Student: The target is a bacterial glycoside hydrolase, possibly one domain of it: MATANTGKKRVIFFLKANPGDEVCVAGTFNNWDATACRLEDSDDTGNFKRSMFLPQGRHEYKFVVNGVWCMDTGCAEWTSNGMGTLNSVLNV

The starting nanobody, numbered sequentially along its chain, is: EVQLVESGGGLVQAGGSLRLFCAASGFTFSRYDMAWLRQAPGKRREWVALISLFGRTLYADSVKDRFTISRDNAKNTVSLQMNSLKPEDTAIYFCAREDGPDGFLWGQGTQVTVSS

Predicted structure:
């Protein structure tokens, strides 16, 4: 009876930042944990990436750069969080 | 003490232009996303424009191609150039700093009134 939940799909988070930065992604998928999901800049060019499997559906997220929250401005969709900030929206 | 002080508001006719300024102090300005929000009478505060710590910009659909946000990290300022103003742009405009997933920190605001 274990039909695997195949609703998860690979997504790639990308942020152009500065070499040497610490970049994480946080959102509804990790309970907004600012440190759990680190992006890597494997060639030290400031091109940070992380591949993740996420359930199908709508997710909200932000990047965390050196401990400071910021938008994914490369994402075409965003939503107000009711307090005046924006979260990036990813539909999987 | 974090301070955001807005200026440049006023009365302008529809079709006109206005430039808002925000002076920031009390934090490392270059590390934060900055934004403009606005609140029209009887409405909730809404987001208008954002400029990231990397200088990348986003705009609400209602102001896209009419408003331009910019920042000067050397002067700790954010600007909002508002062109082709409409009466529905009438609001108090607030400069804001990113404050995590739950909110911005914002200043006291500057009034913009667009008459027809």

All structures and binding effects here are predicted, not measured, and may be mistaken.

What happens in the first round with F104T, in the binder's CDR3?

Tutor: F104 rests against the target's G84 and T85. The edit comes out ahead in the prediction and becomes the current lead. Threonine keeps the G84 contact and hydrogen-bonds to T85, while the binder's E98 and G100 gain hydrogen bonds of their own. A small polar side chain may let the loop settle more closely.

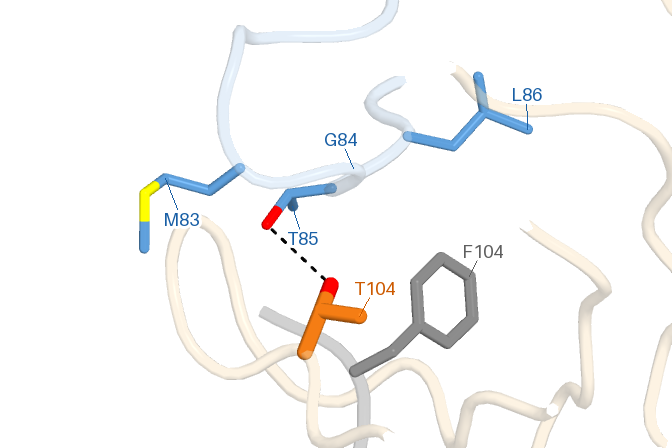
F104T beside target M83, G84, T85 and L86, with the old side chain gray, the new one orange and target residues blue. The close-ups each come from a single predicted structure, whose polar contacts are dashed; the text counts only contacts that most of the models share.

Student: What about R56F with L58V, in CDR2?

Tutor: Both old residues touch target T73, and L58 also meets W78. The pair falls behind in the prediction and is dropped. F56 still touches T73, and V58 lies against target M71 and W78, but the new hydrogen bonds at binder E98 and G100 give way to other contacts. Neither edit can be blamed individually.

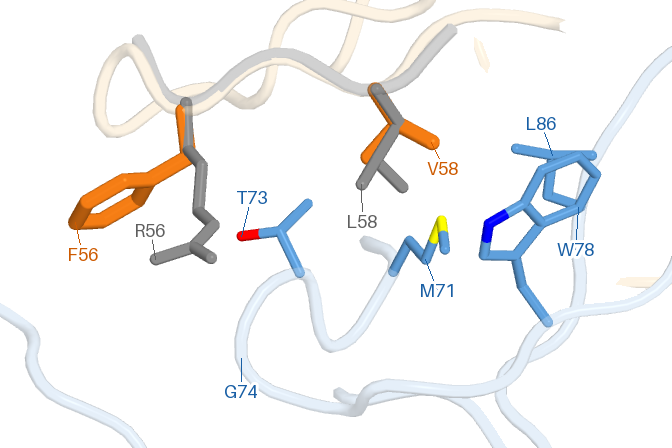
R56F and L58V near target M71, T73 and W78.

Student: And L50S in CDR2 with E98I in CDR3?

Tutor: L50 leans on target L86, and E98 hydrogen-bonds to that residue's backbone. This variant comes out far behind, so the current lead stays. No reliable bound arrangement emerges, leaving no new contacts to inspect. Serine offers less nonpolar surface and isoleucine's side chain cannot hydrogen-bond, so either loss could matter.

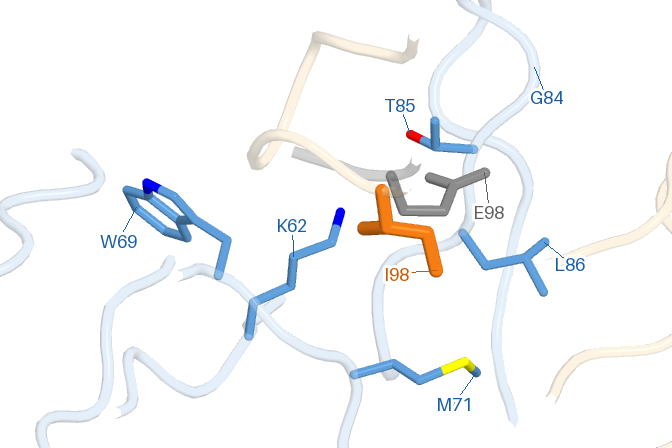
E98I with target K62, W69, T85 and L86.

Student: How do L53M and Y59V fare, both in CDR2?

Tutor: L53 contacts target C70, while Y59 only grazes W78. The prediction puts this pair ahead, and both edits enter the current lead. M53 spreads across target V65, V68 and C70, whereas V59 remains peripheral. Flexible methionine plausibly fits this hydrophobic patch better, though the round does not separate the two edits.

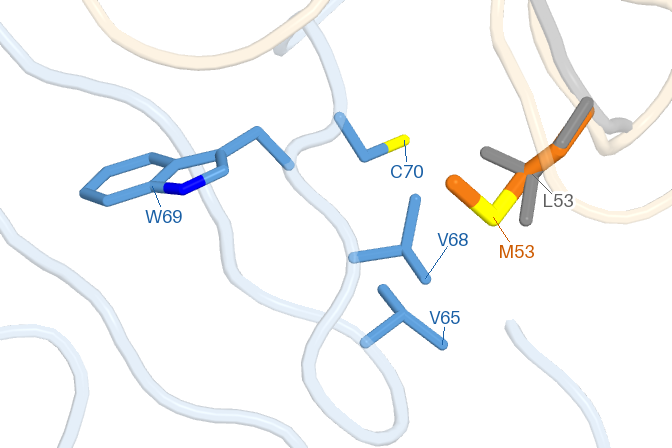
L53M beside target V65, V68, W69 and C70.

Student: What does R56G do alone?

Tutor: In the current lead, R56 lies against target K16 and T73 and hydrogen-bonds to the K16 backbone. The result is about level, and the edit is not kept. Glycine merely brushes T73, which suggests that arginine's contacts bring little net benefit, perhaps because pinning down a long side chain has a cost.

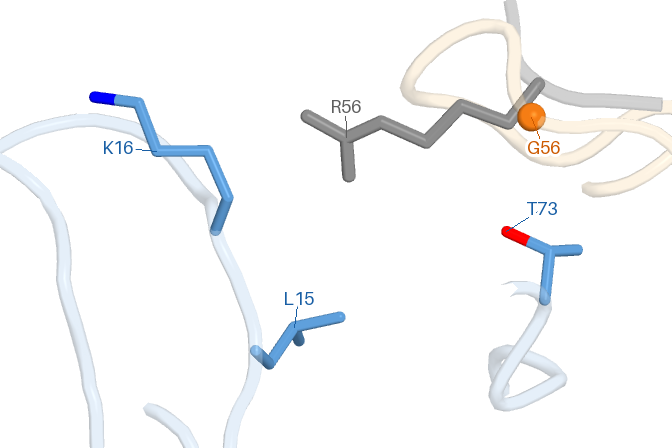
R56G near target L15, K16 and T73.

Student: What about D33L, in CDR1?

Tutor: D33 sits against target C70 and hydrogen-bonds to the M71 backbone. The variant lands far behind in the prediction and is discarded. Leucine touches both residues but cannot make the bond, and binder M53 loses target V65 and V68. Covering a backbone polar group without giving it a partner is probably costly.

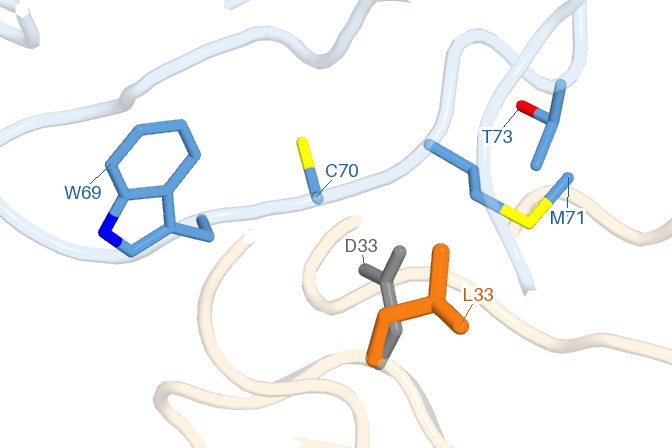
D33L with target W69, C70, M71 and T73.

Student: And G100M, in CDR3?

Tutor: G100 uses its backbone to hydrogen-bond to target K62. This edit comes out behind, so glycine stays. Methionine reaches target W69, but the K62 bond disappears, as does the bond from binder T104 to target T85. The loop may need glycine's flexibility to place these polar groups.

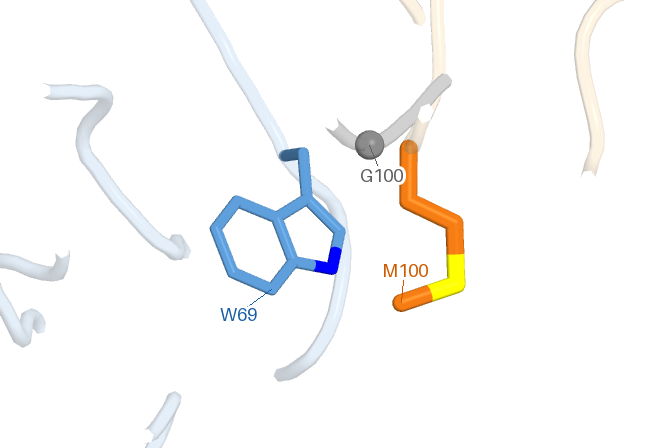
G100M beside target W69.

Student: What comes of V59H together with P101R?

Tutor: V59 skims target W78, and P101, in CDR3, rests on target W32 and W69. The pair trails the current lead in the prediction and is set aside. Both new residues keep those contacts, but binder G100 and T104 lose hydrogen bonds and L58 loses target M71. A shift in CDR3 may contribute, though the responsible edit is unclear.

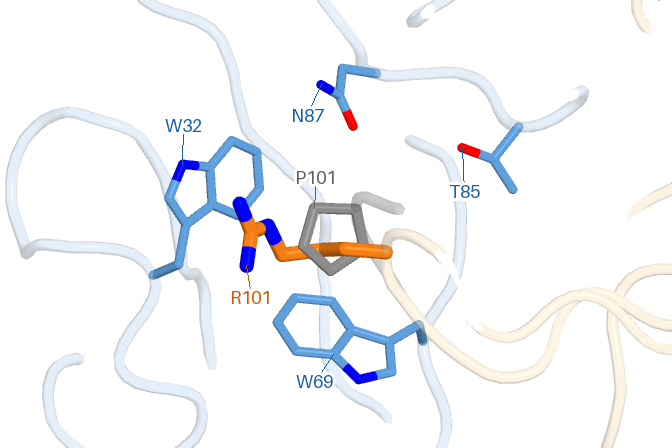
P101R among target W32, W69, T85 and N87.

Student: Suppose P101R is paired with R56G?

Tutor: R56 starts with its contacts to target K16 and T73, and P101 with W32 and W69. This combination comes out ahead in the prediction and becomes the current lead. G56 hardly touches the target, while R101 keeps both tryptophans and adds M83. In the framework, binder W47 gains target T85 and A60 gains W78.

Arginine's flat, charged tip suits aromatic rings, which may help. Yet R56G alone is level and P101R with V59H is behind, so the benefit seems to depend on the combination.

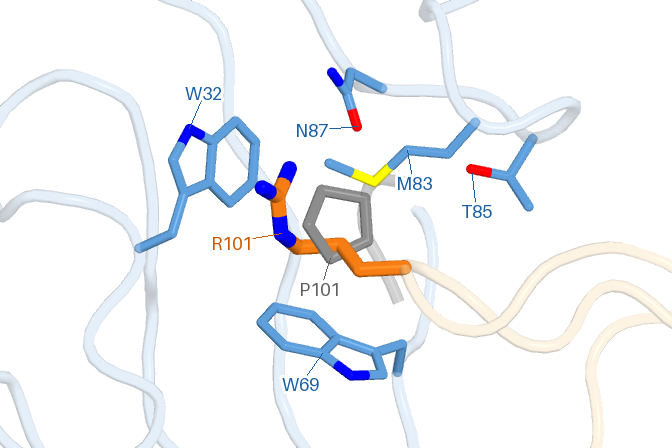
P101R with target W32, W69, M83, T85 and N87.

Student: How about R31N in CDR1 with R101K?

Tutor: R31 hydrogen-bonds to the backbone of target N66, and R101 meets W32, W69 and M83. The prediction places this variant behind, so both arginines remain. N31 loses the bond and only grazes target V68, while K101 keeps the tryptophans but misses M83. Arginine's reach could matter at either position.

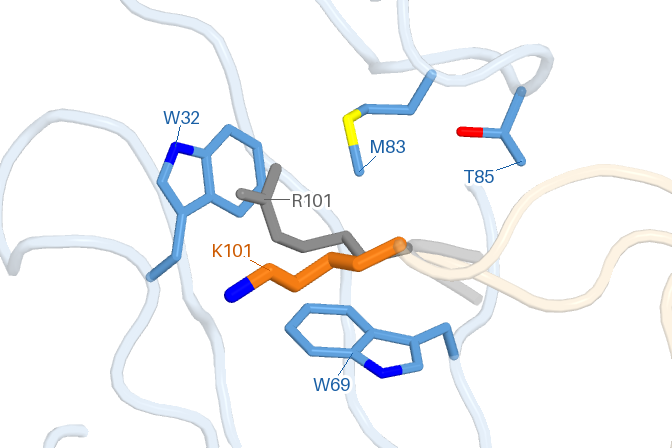
R101K near target W32, W69, M83 and T85.

Student: What does V59H do by itself?

Tutor: V59 has only a glancing contact with target W78. The edit comes out about even, and valine stays. Histidine is just as marginal, which probably explains the indifference. This also cautions against blaming V59H for its earlier result with P101R, although the background differs.

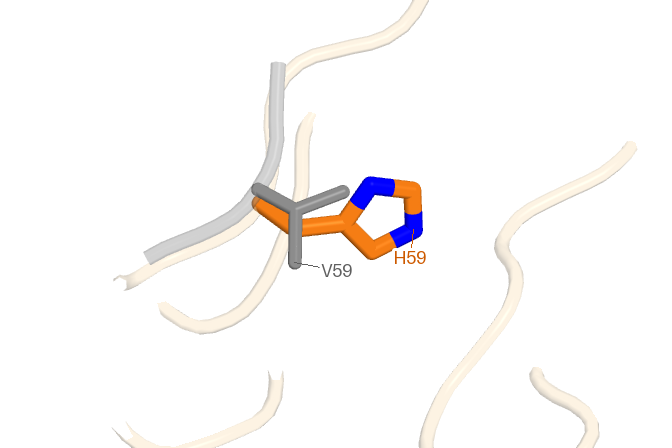
V59H, with no target residue close enough to be drawn.

Student: And D33V with V59P?

Tutor: D33 touches target C70 and bonds to the M71 backbone, while V59 brushes W78. Together the edits fall far behind and are not kept. V33 retains only C70, P59 makes no stable contact, and binder M53 and F54 lose part of their hydrophobic patch. The missing bond echoes D33L, though proline may also distort the binder's backbone.

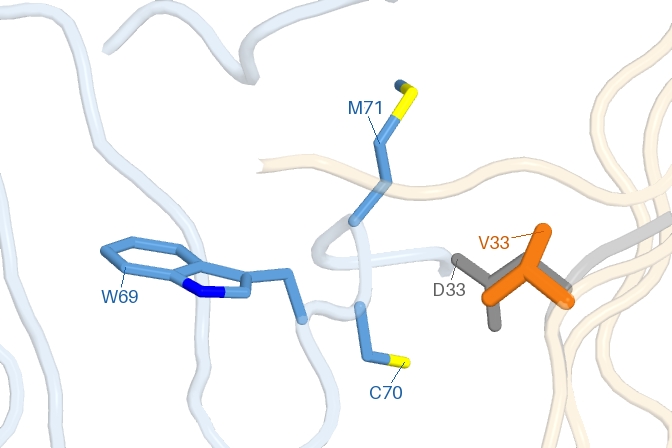
D33V beside target W69, C70 and M71.

Student: What happens with Y32L in CDR1 and L58F?

Tutor: Y32 rests on target V68, and L58 on M71, T73 and W78. This round comes out far behind in the prediction, leaving the current lead unchanged. F58 adds target D72, C75 and A76, but L32 scarcely reaches V68, and binder F54, A60 and G100 lose contacts. Losing tyrosine may hurt, or the larger ring at 58 may displace its neighbours. Extra contacts at one position do not guarantee stronger predicted binding.

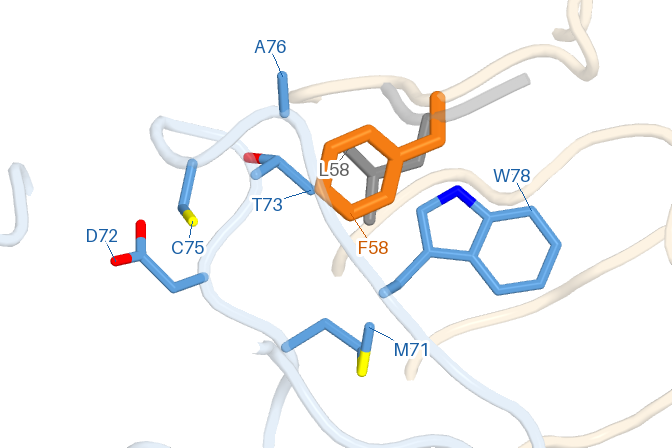
L58F among target M71, D72, T73, C75, A76 and W78.

Student: What about D33G with E98R?

Tutor: D33 holds its contacts with target C70 and M71. E98 forms a salt bridge with target K62, touches T85 and hydrogen-bonds to the L86 backbone. The variant ends up far behind and is dropped. Its placement on the target is too uncertain to read contacts from. Glycine removes the bonding side chain and arginine could repel K62, but their shares are unknown.

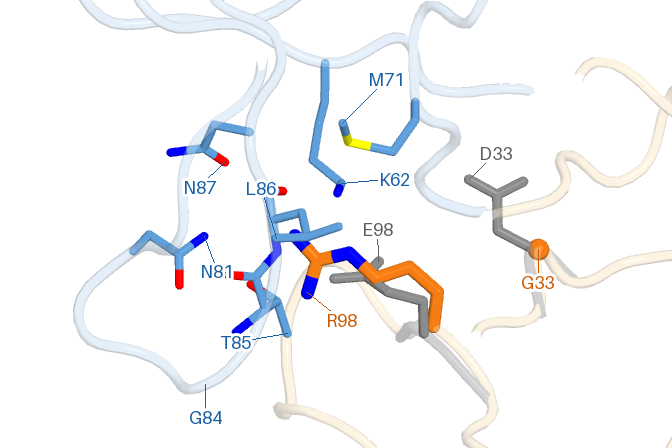
D33G and E98R laid onto the earlier design's pose, near target K62, M71, T85 and L86.

Student: How does D33Y do with S52N, in CDR2?

Tutor: D33 again starts against target C70, bonded to M71, and S52 lightly touches C70 and T73. The prediction leaves this pair far behind, and neither edit is kept. N52 gains a hydrogen bond to T73, but Y33 touches C70 and M71 without one, and binder M53 and F54 lose contacts. The new bond apparently cannot offset those losses.

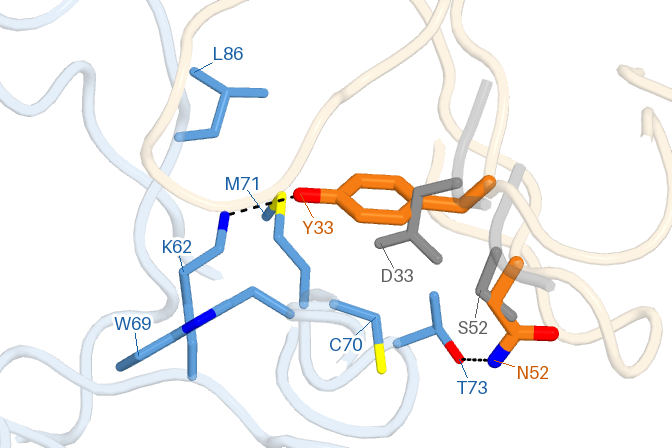
D33Y and S52N with target W69, C70, M71 and T73.

Student: And D33F alone?

Tutor: It replaces the same aspartate, with its C70 contact and M71 backbone bond. It comes out far behind the current lead. Phenylalanine covers target C70, M71 and T73, but the bond is gone, binder M53 loses target V65 and V68, and F54 loses L15. As with D33L, nonpolar contact seems a poor substitute for this polar anchor.

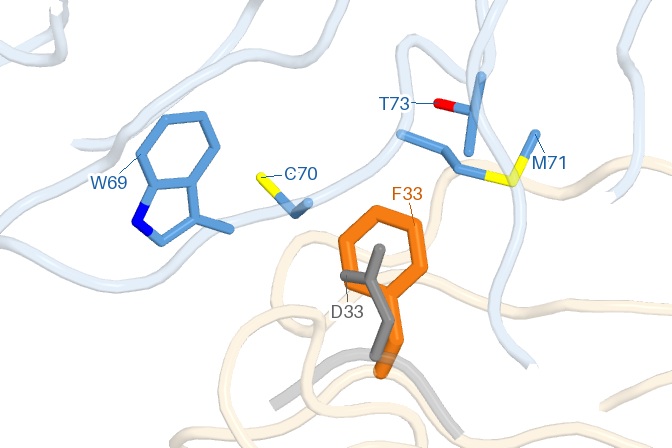
D33F near target W69, C70, M71 and T73.

Student: Which design is best overall?

Tutor: The one carrying L53M, R56G, Y59V, P101R and F104T. It comes out far ahead of the start in the prediction, with a confidently modelled interface.

Its sequence is: EVQLVESGGGLVQAGGSLRLFCAASGFTFSRYDMAWLRQAPGKRREWVALISMFGGTLVADSVKDRFTISRDNAKNTVSLQMNSLKPEDTAIYFCAREDGRDGTLWGQGTQVTVSS

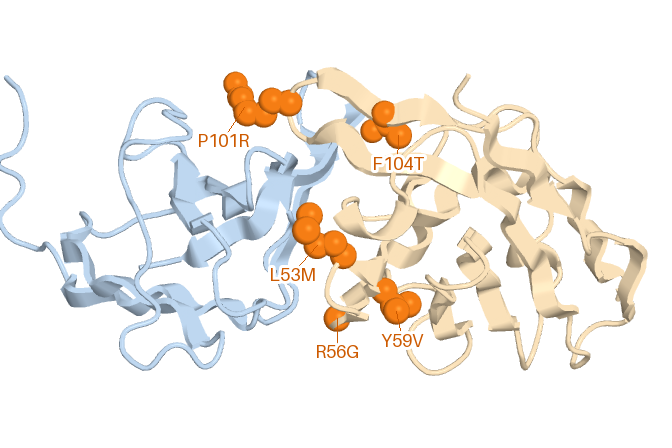
The whole final complex, with the target pale blue, the binder pale orange and side chains that differ from the start as orange spheres.

Student: What does this target want from a binder?

Tutor: The predictions most clearly favor aspartate at binder position 33, bonded to the target's M71 backbone. Nearby, the favored design has hydrophobic side chains: M53 and F54 cover the target patch around V65 and C70, Y32 meets V68, and W47, L50 and L58 span M71, W78 and L86.

In CDR3, the predictions favor acidic E98 facing target K62, glycine at 100 and a small polar residue at 104, which in the final model bonds to the target's G84 backbone. Arginine at 101 suits target W32, W69 and M83 when accompanied by G56, and binder R31 supplies a bond to the N66 backbone. Evidence for 31, 32, 50, 53, 58, 98 and 101 comes from paired edits, and for 47 and 54 from contacts alone.

Binder positions 56 and 59 look more tolerant. The predictions argue against replacing D33, adding bulk at 100, or trading hydrogen bonds to the target's backbone for extra nonpolar contact, and probably against removing or reversing the charge at 98.